# Reshaping a nanobody against an HPr domain-containing protein

The starting design is a nanobody with no reliably predicted position on its target, an HPr domain-containing protein from Eubacteriales. All structures and binding changes here come from computation, not laboratory measurement.

Target: MKTVTIKFGSVDNATSFVKAIEDFESHFDLIYGQYVVDAKSLLGVMTMDIRNKVDLRIMERENEMPTIMKAISPYIAA

Starting binder: QVQLQESGGGLVQPGGSLRLSCAASGFTFSKYNMYWVRQAPGEGREWVSVIQWESGNKYYADSVKGRFTIARDNVKNTLYLLMDSLKSDDTAVYYCAAGKLEPGKRYGNEHWGQGTQVTVSS

Predicted complex (target, then binder):
Amino acid sequence: MKTVTIKFGSVDNATSFVKAIEDFESHFDLIYGQYVVDAKSLLGVMTMDIRNKVDLRIMERENEMPTIMKAISPYIAA
Amino acid sequence: QVQLQESGGGLVQPGGSLRLSCAASGFTFSKYNMYWVRQAPGEGREWVSVIQWESGNKYYADSVKGRFTIARDNVKNTLYLLMDSLKSDDTAVYYCAAGKLEPGKRYGNEHWGQGTQVTVSS
């Protein structure tokens, strides 16, 4: 299990992020305060304040981590 | 019993305006994020807008930004979508949806309305 801080900043970026991860076998949770949101759910993602940083928790399956990290790299916050 | 009932759809000319309403019952409306989602013929569902329950923040898809306004009335348990400057590409069935974040639980229980048809044609 790996946790990465990300930021969407815009509706377009949130949409692109969901599309980038939706086909992985791995599970993805956004940790938003005391709430947990399925990162593959666009409605769930749009529940959050997308201008703020959020933690992405990755539960890797099928050895996808190298490919996942490449796919999410545009969204990683400093 | 949760119910979401959309209304206000119809036929309108390009450049026209409509106000959609979504009457809600059977849940604590003020504690739910409320969404508009649309589906054009032969297309998948396209997210249109959200109004967040706690912050009151509003977000829009780029295709409707500047033309559509989402609003809610927590006294009347009613969600609205004010649509201005309508284009033929806005023709779709418009659905109301409700979702709630619960502490310590994964988001996943959305409620959906039956939809209201909006047709933009000259």

Residues are numbered sequentially along each chain, not by an antibody scheme.

## Gln52Leu and Leu101Arg

Problem: What happens when CDR2 trades an amide for leucine while CDR3 gains a positive charge?

Solution: The pair is predicted to be harmful. Neither design docks convincingly, so contacts cannot apportion the blame.

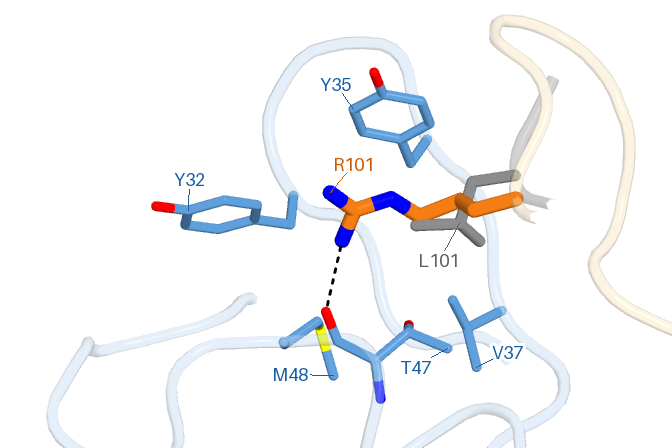
Leu101Arg (old side chain gray, new orange) with target Tyr35, Val37 and Thr47 (blue). Here and below, any dashes link polar atoms that lie close in one sampled model; the discussion ignores those that don't recur across predictions.

## Arg106Gly

Problem: How does replacing a CDR3 arginine with flexible glycine fare?

Solution: This substitution is predicted to be harmful. The loop may loosen, but there is no dependable pose to check.

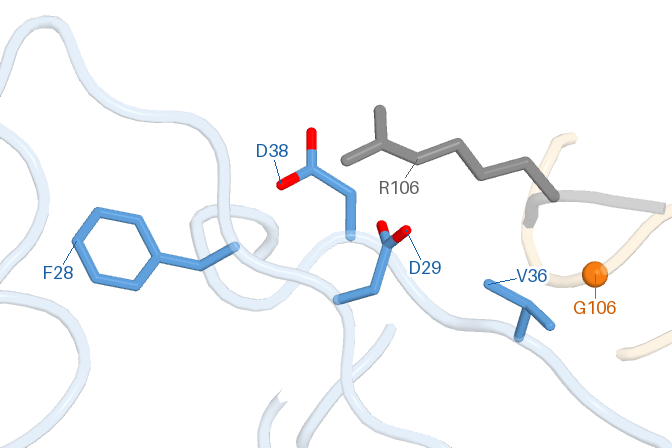
Arg106Gly with target Asp29, Val36 and Asp38.

## Tyr107Asp

Problem: What if the neighbouring aromatic ring becomes a short acid?

Solution: The change is predicted to be harmless. Placement remains uncertain, and the starting design stays the running best.

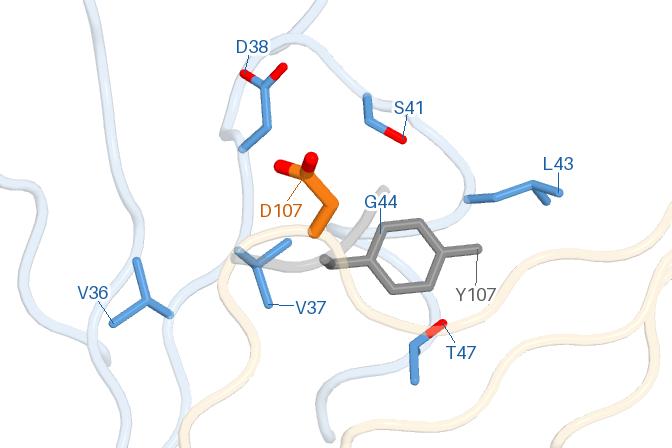
Tyr107Asp with target Val36, Val37 and Asp38.

## Ser55Thr and Gly99Leu

Problem: What comes of adding a methyl group in CDR2 and a hydrophobic side chain in CDR3?

Solution: Together they are predicted to be helpful, and both enter the running best. A defined pose emerges, with Leu99 against target helix residues Leu43 and Thr47. Thr55 makes no consistent contact, suggesting that leucine matters more, though neither is tested alone.

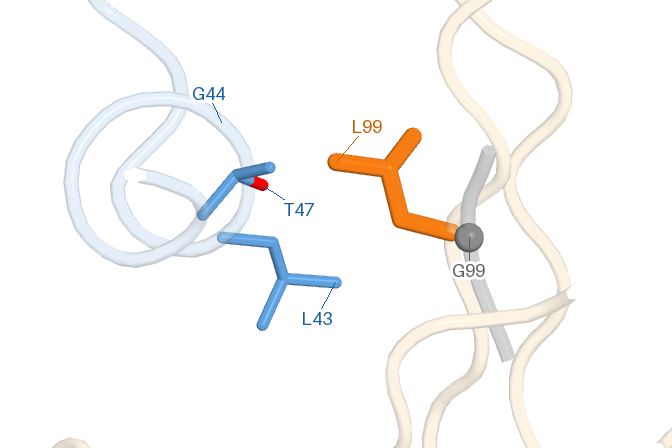
Gly99Leu with target Leu43, Gly44 and Thr47.

## Gln52Leu

Problem: What does leucine at CDR2 position 52 do by itself?

Solution: It is predicted to be harmless, but is not kept. A hydrogen bond to the backbone of target Thr47 gives way to packing against that residue, apparently an even trade.

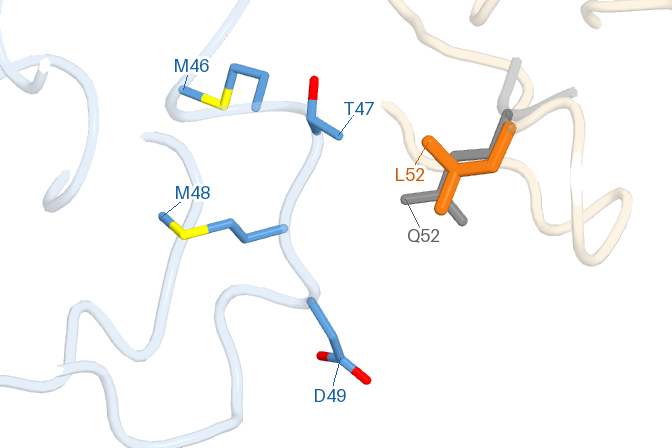
Gln52Leu with target Met46, Thr47 and Met48.

## Gly104Tyr

Problem: Suppose a CDR3 glycine becomes a bulky tyrosine: what follows?

Solution: The predicted effect is neutral, so glycine stays. Where glycine only grazes target Gln34, tyrosine packs and hydrogen-bonds, and binder Arg106 meets target Asp29. Extra contacts need not improve a design.

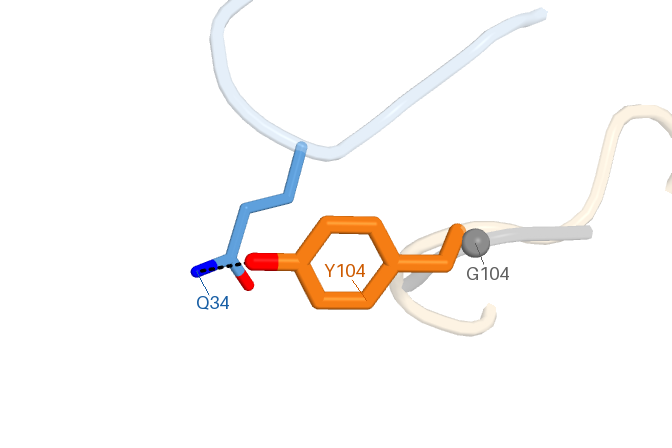
Gly104Tyr with target Gln34.

## Tyr107Pro

Problem: How does CDR3 respond to rigid proline in place of tyrosine?

Solution: Proline is predicted to be harmless, and is not adopted. Packing shifts from target Asp38 to Val37. Binder Leu101 loses that valine while binder Glu110 gains a hydrogen bond to target Ser41, perhaps balancing out.

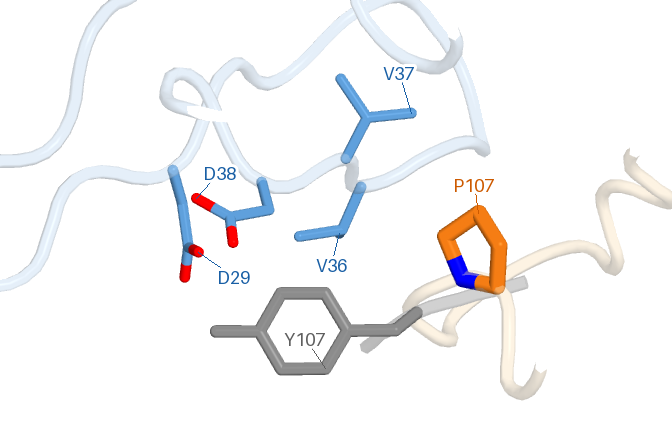
Tyr107Pro with target Val37 and Asp38.

## Glu110Val

Problem: What if a CDR3 acid becomes small and hydrophobic?

Solution: Valine is predicted to be very helpful and joins the running best. Both side chains lie against target Leu43, but valine probably suits that greasy surface better than a carboxylate does. Binder Asn33 now meets target Thr47, and binder Val50 and Gln52 engage target Met46, although binder Asp62 and Ala97 lose contacts.

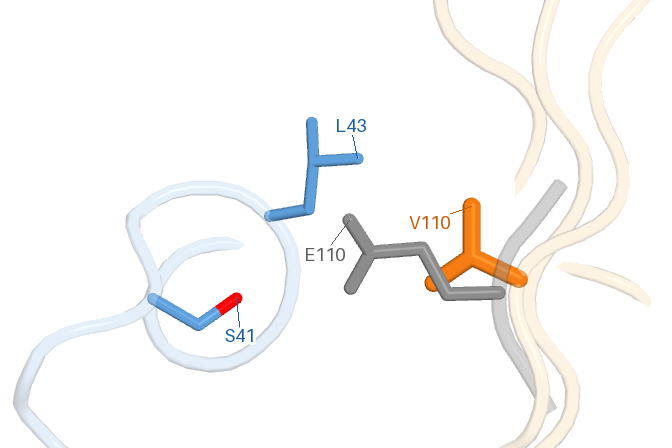
Glu110Val with target Ser41 and Leu43.

## Gln52Val

Problem: What does valine do in place of the CDR2 glutamine?

Solution: Here it is predicted to be very harmful. Glutamine now hydrogen-bonds to the backbone of target Met46 and Met48, whereas the shorter, nonpolar valine scarcely reaches the target. Binder Val50 and Tyr59 also lose their hold on Met46.

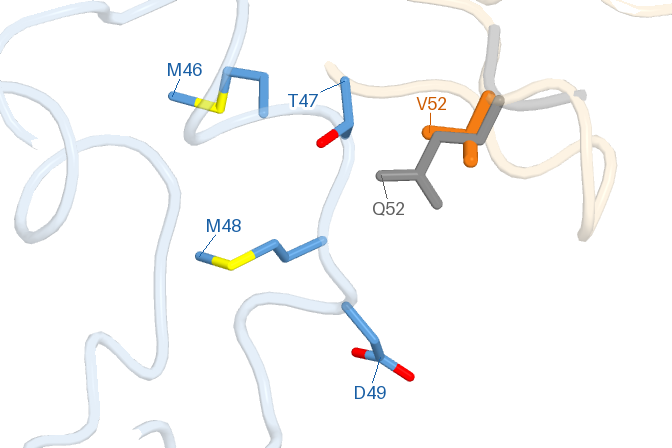
Gln52Val with target Met46, Thr47 and Met48.

## Glu102Pro and Lys105Arg

Problem: What results when CDR3 swaps an acid for proline and lysine for arginine?

Solution: The combination is predicted to be helpful and is carried forward. Position 102 only skims target Tyr35 either way. Lysine brushes target Val36, but arginine lies along target Ile31 and Gln34 to Val36, hydrogen-bonding to the backbone of Gly33 and Gln34. Binder Trp47 and Tyr107 gain packing, while Arg106 loses its salt bridge to target Asp29. The contacts point to arginine, but proline may contribute by shaping the loop.

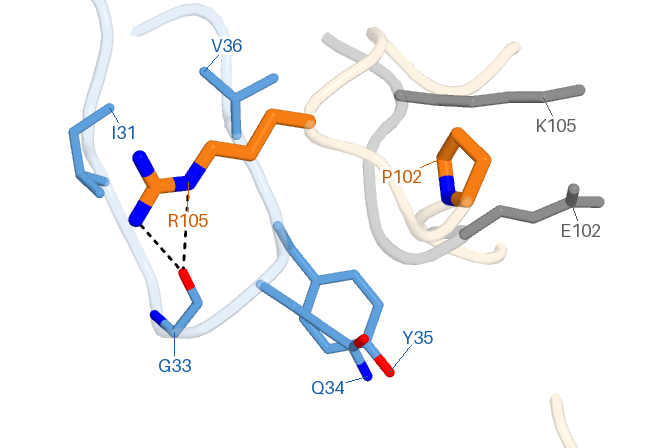
Lys105Arg and Glu102Pro with target Ile31 and Gly33 to Val36.

## Tyr107Asn

Problem: How does a small amide serve at CDR3 position 107?

Solution: Asparagine is predicted to be very harmful. Tyrosine hydrogen-bonds to target Asp29 and covers strand residues Val36 to Asp38, while asparagine hardly reaches Val36. Binder Arg105 also loses its backbone bonds. The earlier tolerance of aspartate and proline suggests that the ring matters only once it is this well seated.

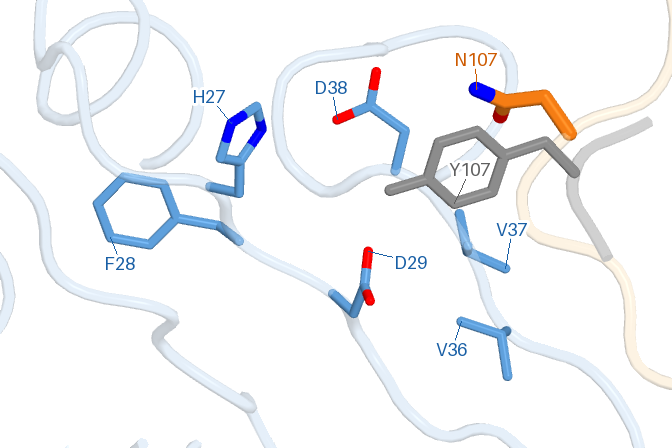
Tyr107Asn with target Asp29 and Val36 to Asp38.

## Asn33Tyr

Problem: What about the opposite exchange, amide to ring, in CDR1?

Solution: A strongly harmful effect is predicted. Tyrosine keeps the packing against target Thr47 and adds a bond to its backbone, but binder Arg105 loses its bonds to target Gly33 and Gln34. The added bulk may displace CDR3.

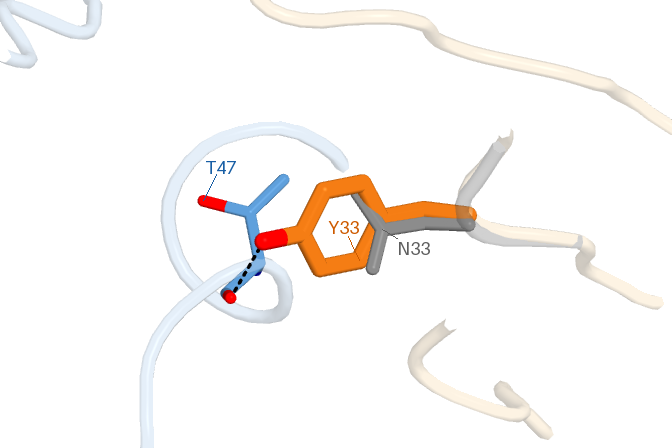
Asn33Tyr with target Thr47.

## Tyr35Ile

Problem: What happens if the binder's own Tyr35, in CDR1, becomes isoleucine?

Solution: This is predicted to be very harmful. Tyrosine rests on target Leu43 and hydrogen-bonds to its backbone. Isoleucine lacks both the reach and the hydroxyl, which may be why the mutant has no reliable pose.

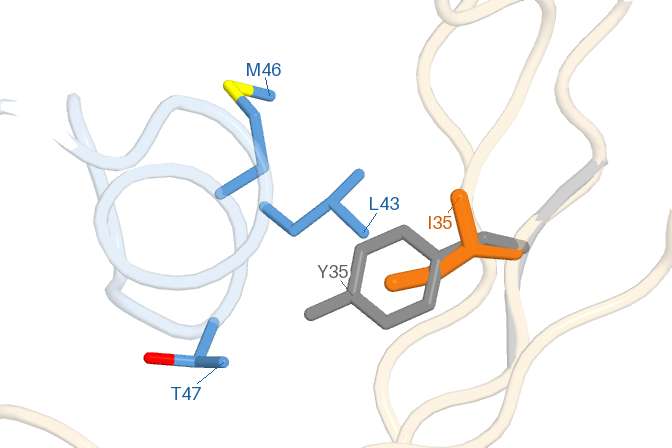
Tyr35Ile laid onto the earlier design's pose, with target Leu43, Met46 and Thr47.

## Asn33His and Leu101Phe

Problem: How do new rings in both CDR1 and CDR3 fare?

Solution: Jointly they are predicted to be very harmful. Histidine still meets target Thr47, and phenylalanine adds target Gly44 to leucine's contacts. Binder Arg106 regains its salt bridge, but Arg105 again loses its backbone bonds. Crowding is plausible, and either substitution could be responsible.

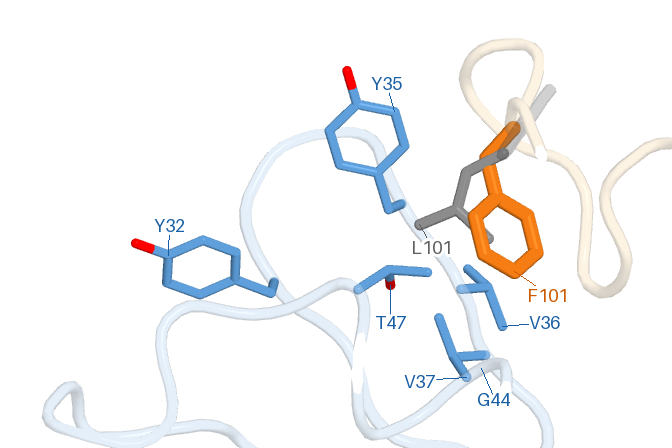
Leu101Phe with target Tyr35, Val37, Gly44 and Thr47.

## Asn57Ile

Problem: What if a polar CDR2 residue becomes branched and hydrophobic?

Solution: Isoleucine is predicted to be helpful and enters the running best. Asparagine grazes target Arg51, and isoleucine only brushes that residue and Asp49, which explains little. The benefit may be indirect, since binder Gln52 and Tyr59 gain hydrogen bonds to the backbone of target Thr47 and Ile50, respectively.

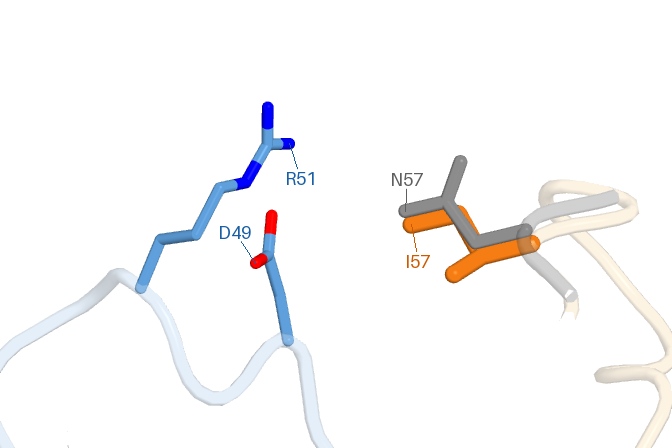
Asn57Ile with target Asp49 and Arg51.

## Arg105Lys

Problem: What does restoring lysine in CDR3 do, with Pro102 still present?

Solution: The reversal is predicted to be harmful. Arginine's main-chain bond with target Gln34 disappears, its packing against Val36 fades, and binder Tyr107 loses target Asp29 and Val36. Positive charge alone seems insufficient.

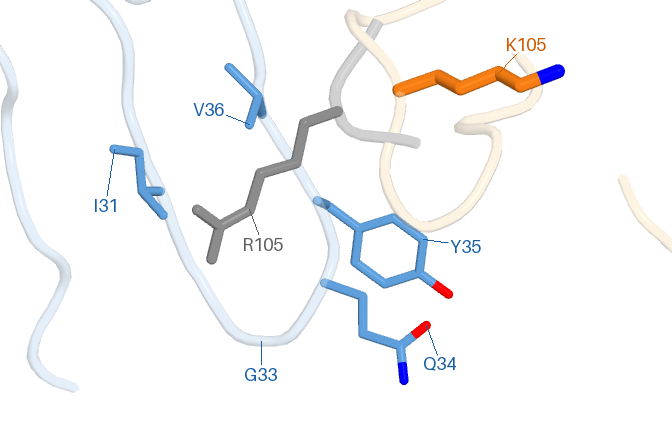
Arg105Lys with target Gln34 and Val36.

## Arg105Val

Problem: And what of uncharged valine at the same position?

Solution: It too is predicted to be harmful. Valine forfeits the bond with target Gln34 and barely meets Val36, while binder Tyr107 loses packing. Arginine apparently seats this loop better than either replacement.

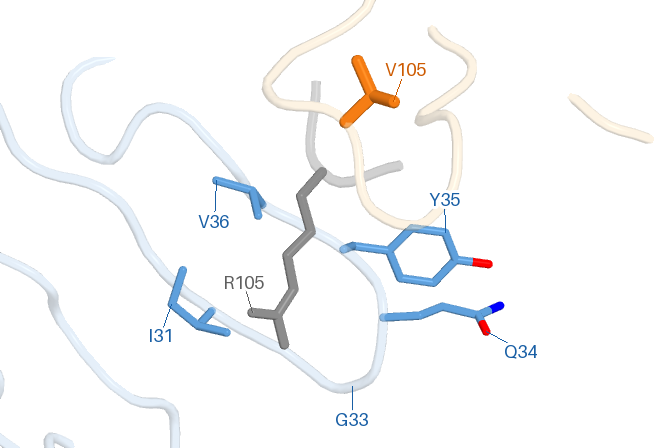
Arg105Val with target Gln34 and Val36.

## Gln52Trp

Problem: What follows from placing a large indole at CDR2 position 52?

Solution: Tryptophan is predicted to be very harmful. Glutamine bonds to the backbone of target Met46, Thr47 and Met48, whereas the mutant cannot be placed with confidence. The ring probably neither fits nor reproduces those bonds.

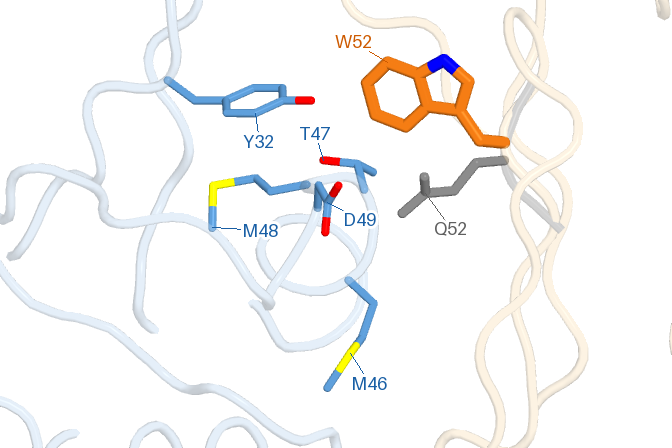
Gln52Trp with target Met46, Thr47 and Met48.

## What this target wants

The overall best carries Ser55Thr, Asn57Ile, Gly99Leu, Glu102Pro, Lys105Arg and Glu110Val. It has a confidently modelled interface and is predicted to bind far better than the start.

Final binder: QVQLQESGGGLVQPGGSLRLSCAASGFTFSKYNMYWVRQAPGEGREWVSVIQWETGIKYYADSVKGRFTIARDNVKNTLYLLMDSLKSDDTAVYYCAALKLPPGRRYGNVHWGQGTQVTVSS

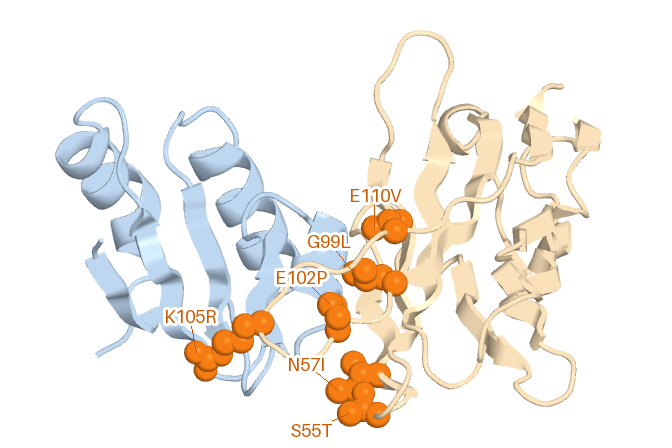
The final complex, with the target pale blue, the binder pale orange and substituted side chains as orange spheres.

The predictions favor hydrophobic cover over target Leu43, Met46 and Thr47, supplied by binder Val50, Leu99, Leu101 and Val110 with framework Trp47 and Trp112. They also favor side chains that hydrogen-bond to the target's backbone: tyrosines at binder positions 35 and 59, and glutamine at 52, although leucine is tolerated there at an earlier stage. Along the target's strands, they prefer arginine at binder position 105 and tyrosine at 107.

In the binder, they argue against glutamate at 110, valine or tryptophan at 52, isoleucine at 35, asparagine at 107 and probably bulky rings at 33. A new local contact is a poor bargain when it unseats CDR3 elsewhere.